Mutations in a minibinder against an Alphabaculovirus XE-like protein

The target was the XE-like protein from Alphabaculovirus.

Target sequence: MLEMATSNRLLHRGPTSKVLALSVFKKINQRVFDGRLKNVSIIWTTYINIRSSGRTVYNHRTKQCYILLSVRLLNNNQYGCLFGKIIHEMCHAAVYVINKRYRKNHGKPWIKWMQRVYKQNPRARYV

Starting minibinder sequence: MKEIEKLLEELREEAKKDPHLIPAFKKIRSAVMKVLSDDPDIQKAIIDWLRSIVPFFKLLNGF

The predicted pose of the binder on its target:
């Protein structure tokens, strides 16, 4: 209890988690998506954490895709949640920017991208 | 102390495998060095944190 509060104040784990999230995004983009997620950015927000810790939005005018991640993912030692949410949202981003399908659901294109992630690294299921 | 050095070396070895992890490793090492002390509670907090990270460096290197 005290140790957890101490490490949060002293270690400033938020900046480390942001850098790690970018590392995850870049590596998976390279390895699973062949680098094709080029107009996709991560945005950290306080607002979407009520029901979900992440969301992908696509701007048709600018062709920019944004992965919105809750800052609550930065506040604990549960890097599995962070890793899993990034993968989940990257697959939505791929449906927007690679498949050019503009429905936000877990349809066949999203499922196929998730399956490709797990084929590349089966251990990713356990996050 | 010795466990902290072991965990940092483990993270460094994983980061050598993948340049994408180098910025995160440097952030982790810097954060640890800023707070490192003889206080057992601080050392335990560092150890717990590093132990929580190591599996995810390894997981990312599995891609």
């Amino acid at each position: 209890m005290l140790e957890m509060a101490t490490s949060n104040r002293l270690l400033h784990r938020g900046p480390t988690s942001k850098v790690l999230a970018l590392s995850v995004f870049k590596k998976i983009n390279q390895r699973v998506f062949d680098g094709r997620l080029k107009n996709v950015s991560i945005i950290w927000t306080t607002y979407i954490n009520i029901r979900s810790s992440g969301r992908t939005v696509y701007n048709h005018r600018t062709k920019q895709c944004y992965i919105l991640l809750s800052v609550r993912l930065l506040n604990n030692n549960q890097y599995g949640c962070l890793f899993g949410k990034i993968i989940h949202e990257m697959c939505h981003a791929a449906v927007y920017v690679i498949n050019k399908r503009y429905r936000k659901n877990h349809g066949k294109p999203w499922i196929k991208w998730m399956q490709r992630v797990y084929k590349q690294n089966p251990r990713a299921r356990y996050v | 102390m010795k466990e902290i050095e072991k965990l940092l070396e483990e993270l460094r070895e994983e980061a050598k495998k993948d340049p994408h992890l180098i910025p995160a490793f440097k952030k982790i090492r810097s954060a640890v060095m800023k707070v490192l002390s003889d206080d057992p509670d601080i050392q335990k907090a560092i150890i717990d944190w590093l132990r929580s990270i190591v599996p995810f460096f390894k997981l990312l290197n599995g891609f």

All structures and effects on binding described here were computed, and none was measured experimentally.

1. Binding after P23L was predicted to be about the same as in the starting design, which remained the reference, meaning the best design so far. Pro23, in the binder's second helix, only grazed target Val19, whereas leucine packed against it. This added hydrophobic contact, accompanied by shifts around binder Phe56 and Phe63, brought no net benefit.

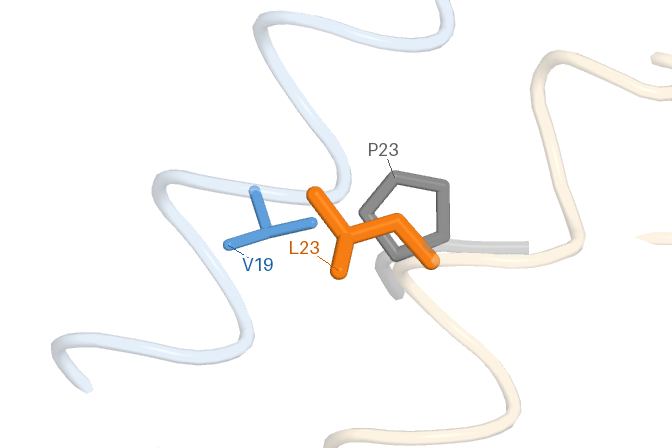
P23L beside target Val19, with the old side chain in gray, the new one in orange and the target in blue. These views use one predicted model apiece and draw its polar contacts as dashes; the text follows the consensus of the predictions, so the two can differ.

2. V35F with G62H, set against the reference, left a large predicted advantage with the reference. Binder Val35 had rested on target Leu10, while Gly62, in the third helix, had lain at the fringe of target Gln120 and Asn121. The variant could not be placed reliably on the target. Either larger side chain may have caused crowding.

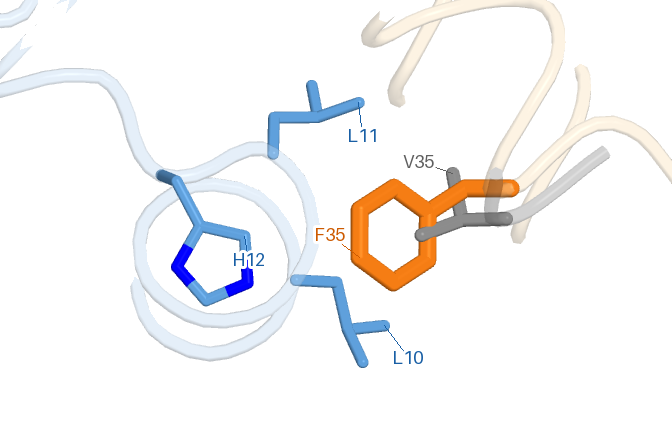
V35F near target Leu10, Leu11 and His12.

3. When W49V and F56N were modeled, the complex was greatly destabilized, and no dependable binding mode emerged. Binder Trp49 had contacted target Leu11, Arg13, Thr16 and Tyr79, hydrogen-bonding to the last, and Phe56 had lain against target Tyr79, Gly80, Phe83 and Val127. Removing both rings probably cost the third helix much of its nonpolar packing, though their separate shares were unknown.

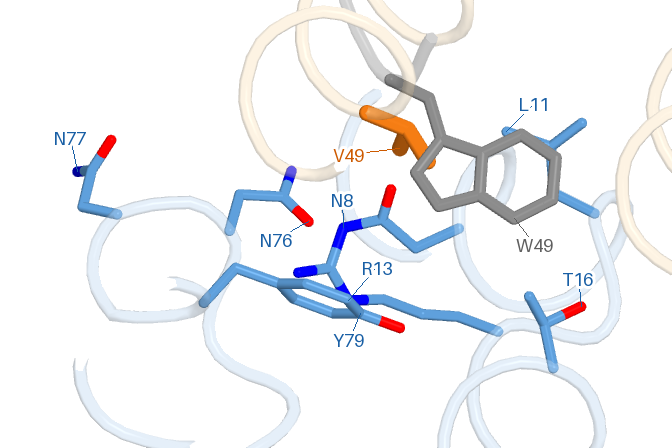
W49V among target residues including Leu11, Arg13, Thr16 and Tyr79.

4. For the F57L and G62S variant, the interface was predicted to bind far worse. Binder Phe57 had packed against target Leu20, which the smaller leucine scarcely reached. Ser62 gained a hydrogen bond to target Asn121, but binder Lys44 lost its salt bridge to target Glu3, and Leu60 lost contact with target Ser23. The new bond evidently could not offset the other changes.

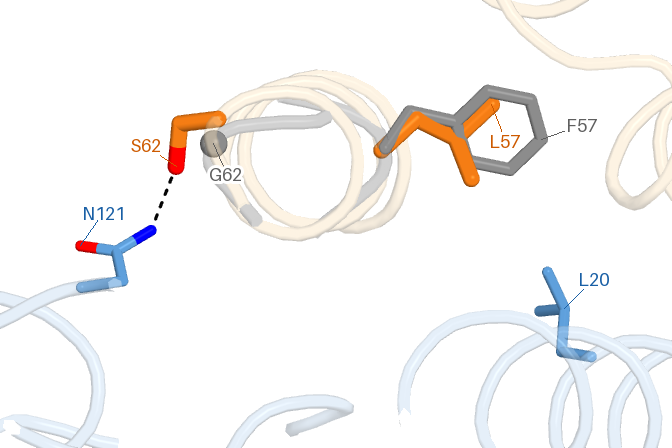
G62S and F57L with target Asn121 and Leu20.

5. Binding after I46N and F63N was predicted to be far weaker, with the binder's position left uncertain. Binder Ile46 had only brushed target Leu11, but the terminal Phe63 had nestled among target residues including Ile28, Val32, Phe83 and Val117. A small polar amide would suit that hydrophobic pocket poorly, although Asn46 might also have disturbed the binder's own fold.

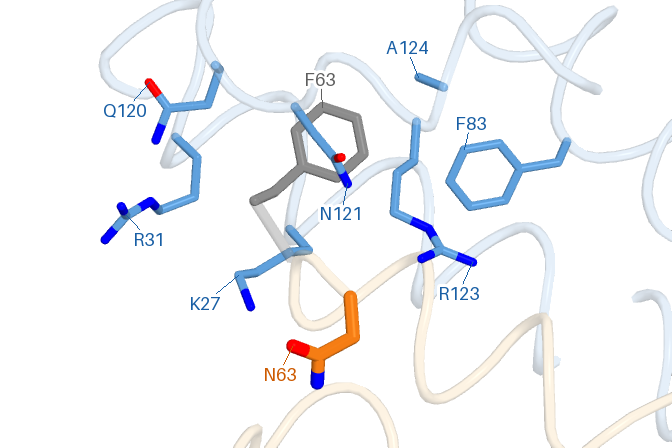
F63N laid onto the reference pose, near target Lys27, Arg31, Phe83 and Asn121.

6. A24I with I46L, compared with the reference, was at a disadvantage in predicted binding. Ile24 kept alanine's contact with target Leu20 and added Val19, while Leu46 packed against target Leu11. However, binder His20 lost its backbone hydrogen bond to target Ser23, and Asp18 lost its packing against target Lys27. Added bulk at position 24 may have displaced the start of the second helix.

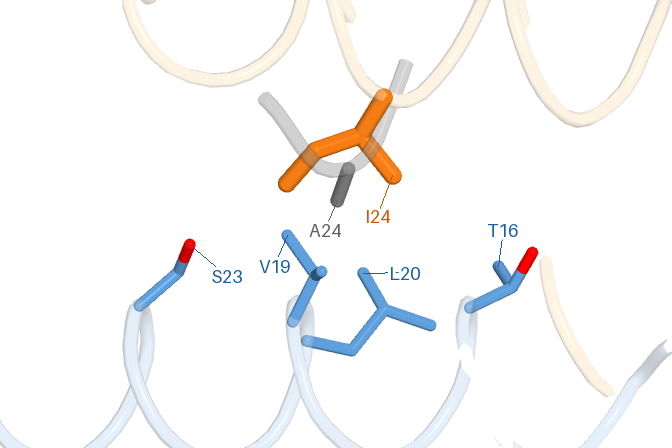
A24I with target Thr16, Val19, Leu20 and Ser23.

7. When D18N was modeled, the complex was stabilized, and the variant became the reference. In a binder loop, Asp18 had formed a salt bridge with target Lys27; asparagine kept the packing without the charge. Elsewhere, binder Phe56 gained target Leu20 and Val24, and the salt bridge from Lys44 to target Glu3 disappeared. The contacts did not clearly explain the gain, but a neutral amide may have been cheaper to withdraw from water than a carboxylate.

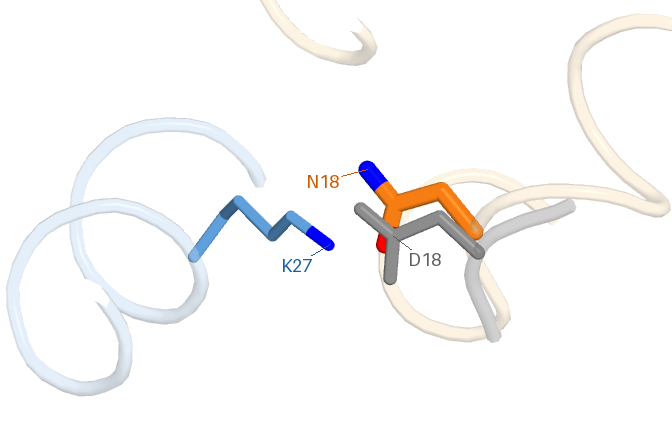
D18N beside target Lys27.

8. For the V35T and I53L variant, predicted binding was essentially unchanged, and the reference was kept. Thr35 preserved valine's contact with target Leu10, hydrogen-bonded to its backbone and also reached Leu11. Leu53 lay against target Tyr79, as isoleucine had. The new hydrogen bond may merely have replaced one to water.

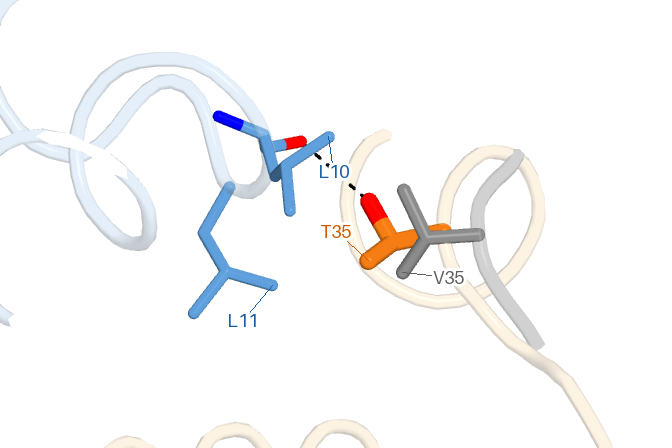
V35T with target Leu10 and Leu11.

9. Binding after F56W and F63Y was predicted to be much weaker, and modeling gave no trustworthy arrangement. Binder Phe56 had contacted target Leu20, Val24, Tyr79 and Phe83, while Phe63 had filled the neighboring pocket. Both replacements were aromatic, so the larger indole, the added hydroxyl or both presumably fitted poorly.

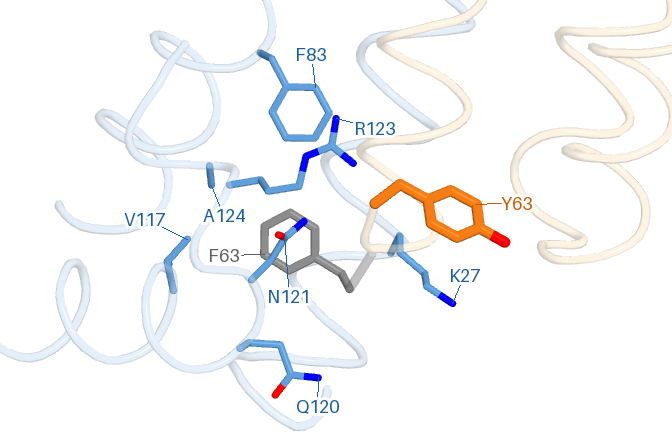
F63Y laid onto the reference pose, near target Phe83, Val117, Gln120 and Asn121.

10. A31Q with I53L held the predicted advantage over the reference, and both mutations were carried forward. Binder Ala31 had hardly reached target Leu11, whereas glutamine packed against it and hydrogen-bonded to the backbones of Leu10 and Leu11. Position 53 again kept its contact with target Tyr79. Comparison with trial 8 suggested a role for the long glutamine side chain, although neither mutation was tested alone.

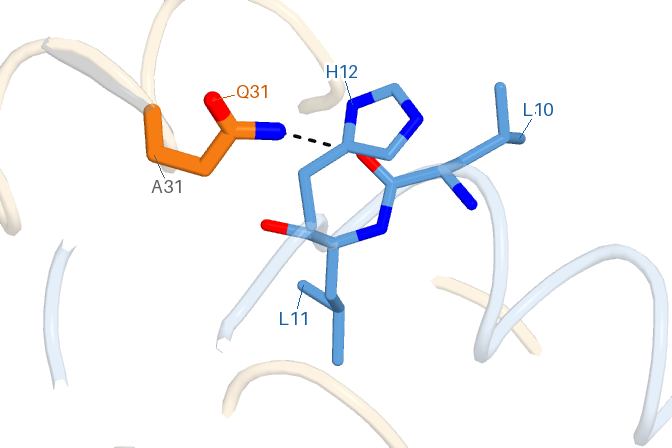
A31Q with target Leu10, Leu11 and His12.

11. When L59K was modeled, the complex was severely destabilized and had no well-defined geometry. Binder Leu59 had packed against target Phe83, Arg123 and Val127, with a backbone hydrogen bond to Asn121. Lysine probably introduced a positive charge into a largely nonpolar site, next to an arginine of like charge.

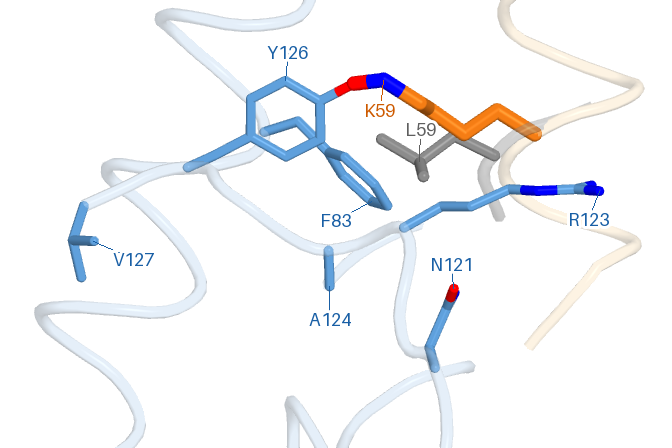
L59K among target residues including Phe83, Asn121, Arg123 and Val127.

12. For the H20F and F56A variant, the interface was predicted to bind better, making it the new reference. Phe20 kept histidine's backbone hydrogen bond to target Ser23 and its packing along Ser23, Lys26 and Lys27, and exchanged a hydrogen bond to Gln30 for packing. A phenyl ring may suit the aliphatic stems of those lysines. Ala56 retained target Tyr79 and Phe83 but gave up Leu20 and Val24, so a ring was dispensable there. The gain came even though binder Gln31 lost both hydrogen bonds to the target backbone.

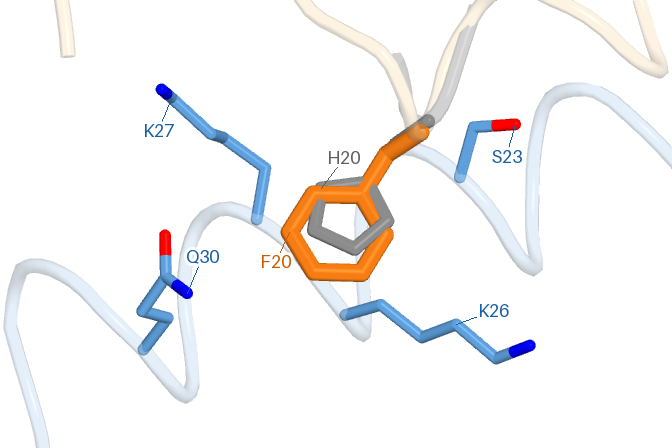
H20F with target Ser23, Lys26, Lys27 and Gln30.

13. Binding after W49Y and L59V was predicted to be far weaker, and the binder could not be positioned with confidence. Tyrosine may have failed to reproduce the span of binder Trp49 from target Leu11 to Tyr79, and valine may have been too short to follow Leu59 to target Phe83 and Arg123. Either loss could have been responsible.

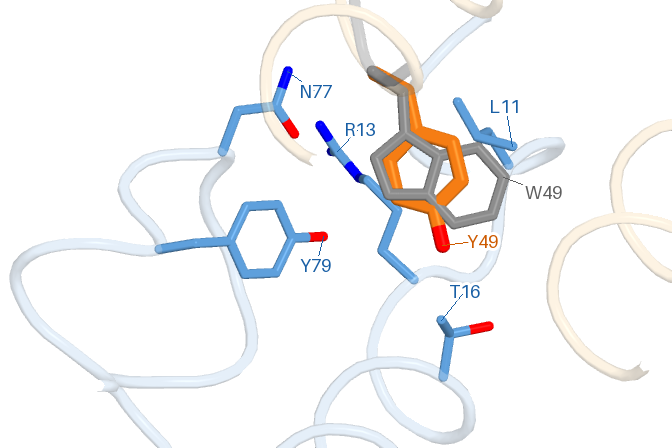
W49Y laid onto the reference pose, near target Leu11, Arg13, Thr16 and Tyr79.

14. A24I with K27Y fell far behind the reference in predicted binding. Ile24 again added target Val19, while Tyr27 kept the binder lysine's contacts with target Pro15 and Thr16 but lost Val19. Binder Asn18 and Phe20 both lost their packing against target Lys27, and the backbone hydrogen bond to target Ser23 disappeared. The resemblance to trial 6 strengthened the suspicion that isoleucine was too bulky at position 24.

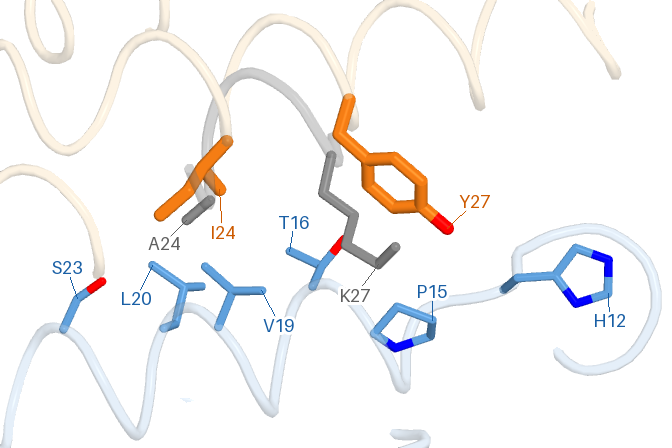
A24I and K27Y near target Pro15, Thr16, Val19 and Leu20.

15. When K27T and S52A were modeled, the complex was stabilized, and both entered the reference. Binder Lys27 had touched target Pro15, Thr16 and Val19, whereas threonine touched only Thr16. Ala52, like serine, packed against target Asn77 and Tyr79. Binder Gln31, Val35 and Leu59 gained contacts with target His12, Leu11 and Val127, respectively. Smaller, less polar side chains may together have let the helices settle more closely.

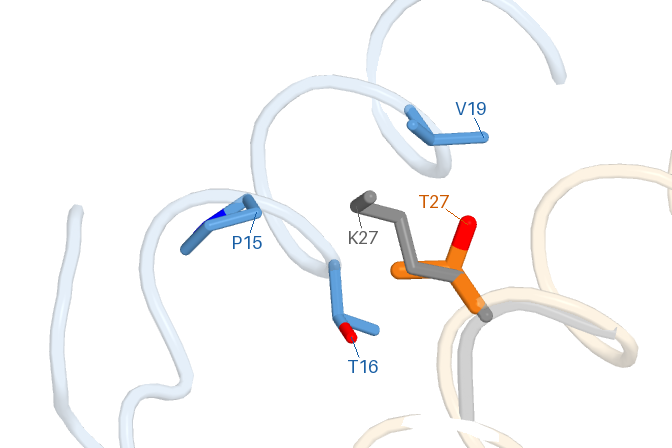
K27T with target Pro15, Thr16 and Val19.

16. For the F63Q variant, predicted binding was far worse, and no credible complex was obtained. Binder Phe63 had been surrounded by target Lys27, Ile28, Arg31, Val32, Val117, Gln120 and Asn121. This single mutation isolated what trials 5 and 9 had suggested: the pocket appeared to need a nonpolar ring, which a flexible amide could not replace.

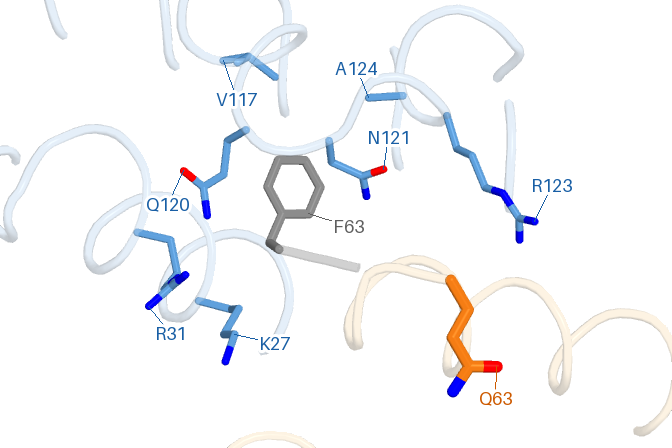
F63Q laid onto the reference pose, near target Lys27, Arg31, Val117 and Gln120.

17. Binding after T27V was predicted to be about the same, so threonine stayed. Valine kept the contact with target Thr16 and added Pro15. The two side chains are similar in shape, which suggested that the hydroxyl mattered little here.

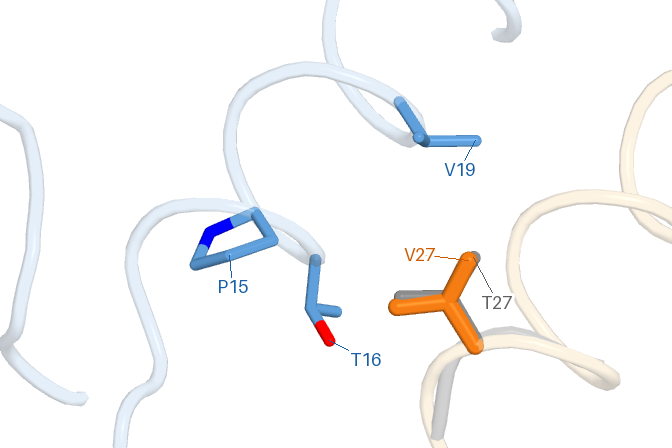
T27V with target Pro15, Thr16 and Val19.

18. A24S with L53V, weighed against the reference, came out behind in predicted binding. Ser24 still packed against target Leu20 and added hydrogen bonds to Ser23 and the backbones of Val19 and Leu20. Val53 stayed on target Tyr79, but binder Ala56 lost target Phe83, and Leu59 lost target Val127. Burying a hydroxyl or shortening residue 53 may have cost more than the new bonds returned.

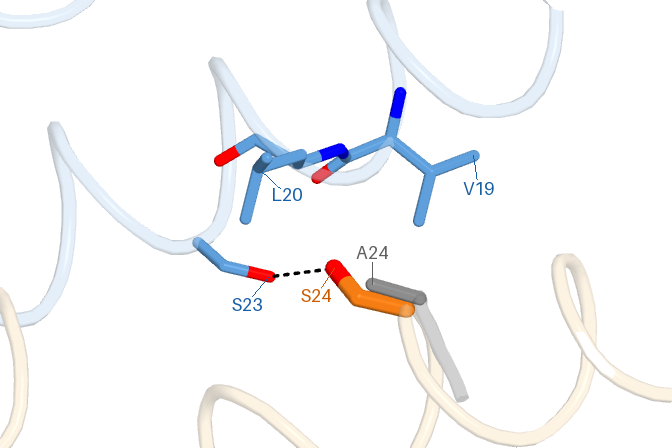
A24S with target Val19, Leu20 and Ser23.

19. When N18D and Q31N were modeled, the complex was destabilized. Asp18 restored the salt bridge to target Lys27, and Asn31 traded glutamine's contact with target His12 for hydrogen bonds to Thr16 and the Leu11 backbone. Binder Asp41 gained contacts at the target's amino terminus, but Val35, Phe57 and Phe63 lost packing against target Leu11, Leu20 and Arg31, respectively. The result agreed with trial 7, although Q31N may have contributed.

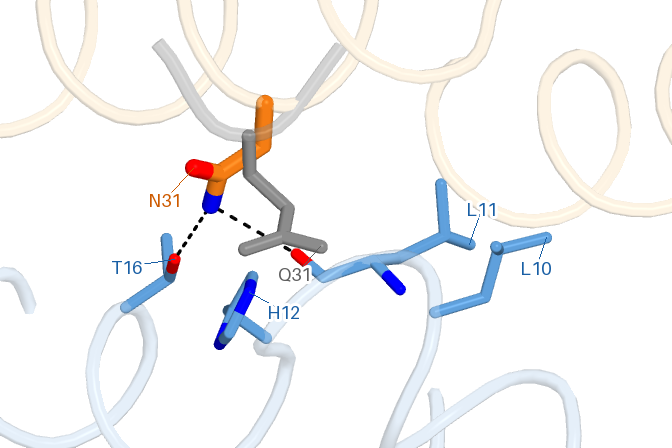
Q31N with target Leu10, Leu11, His12 and Thr16.

The best design overall came from trial 15. It carried D18N, H20F, K27T, A31Q, S52A, I53L and F56A, and was predicted to bind far better than the starting design, through a confidently modeled interface.

Final minibinder sequence: MKEIEKLLEELREEAKKNPFLIPAFKTIRSQVMKVLSDDPDIQKAIIDWLRALVPAFKLLNGF

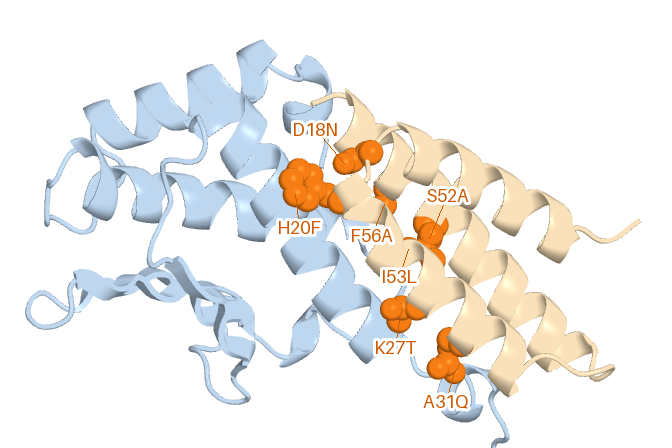
The whole final complex, with the target in pale blue, the binder in pale orange and side chains that differ from the start as orange spheres.

The predictions favored a binder anchored by hydrophobic side chains along its third helix and tail. The clearest cases were Phe63, in the pocket lined by target Ile28, Val32 and Val117, and Leu59, against target Phe83 and Val127. Paired mutations also supported keeping Trp49 between target Leu11 and Tyr79, and Phe57 on target Leu20. Binder Leu60 packed against target Val24 and Phe83 but was never varied. Around target Tyr79, alanine sufficed at binder positions 52 and 56, with leucine at 53.

In and near the second helix, the predictions favored neutral Asn18 and aromatic Phe20 beside target Lys27, a small Ala24 against target Leu20, threonine or valine at 27, glutamine at 31 and a compact residue at 35, though most of these preferences came from paired changes. They argued against polar replacements at 63, a positive charge at 59, a negative charge at 18 and, less directly, added bulk at 24 or a smaller residue at 49. Extra hydrogen bonds and salt bridges did not reliably improve predicted binding, and preserving the fit of the nonpolar anchors was the better guide.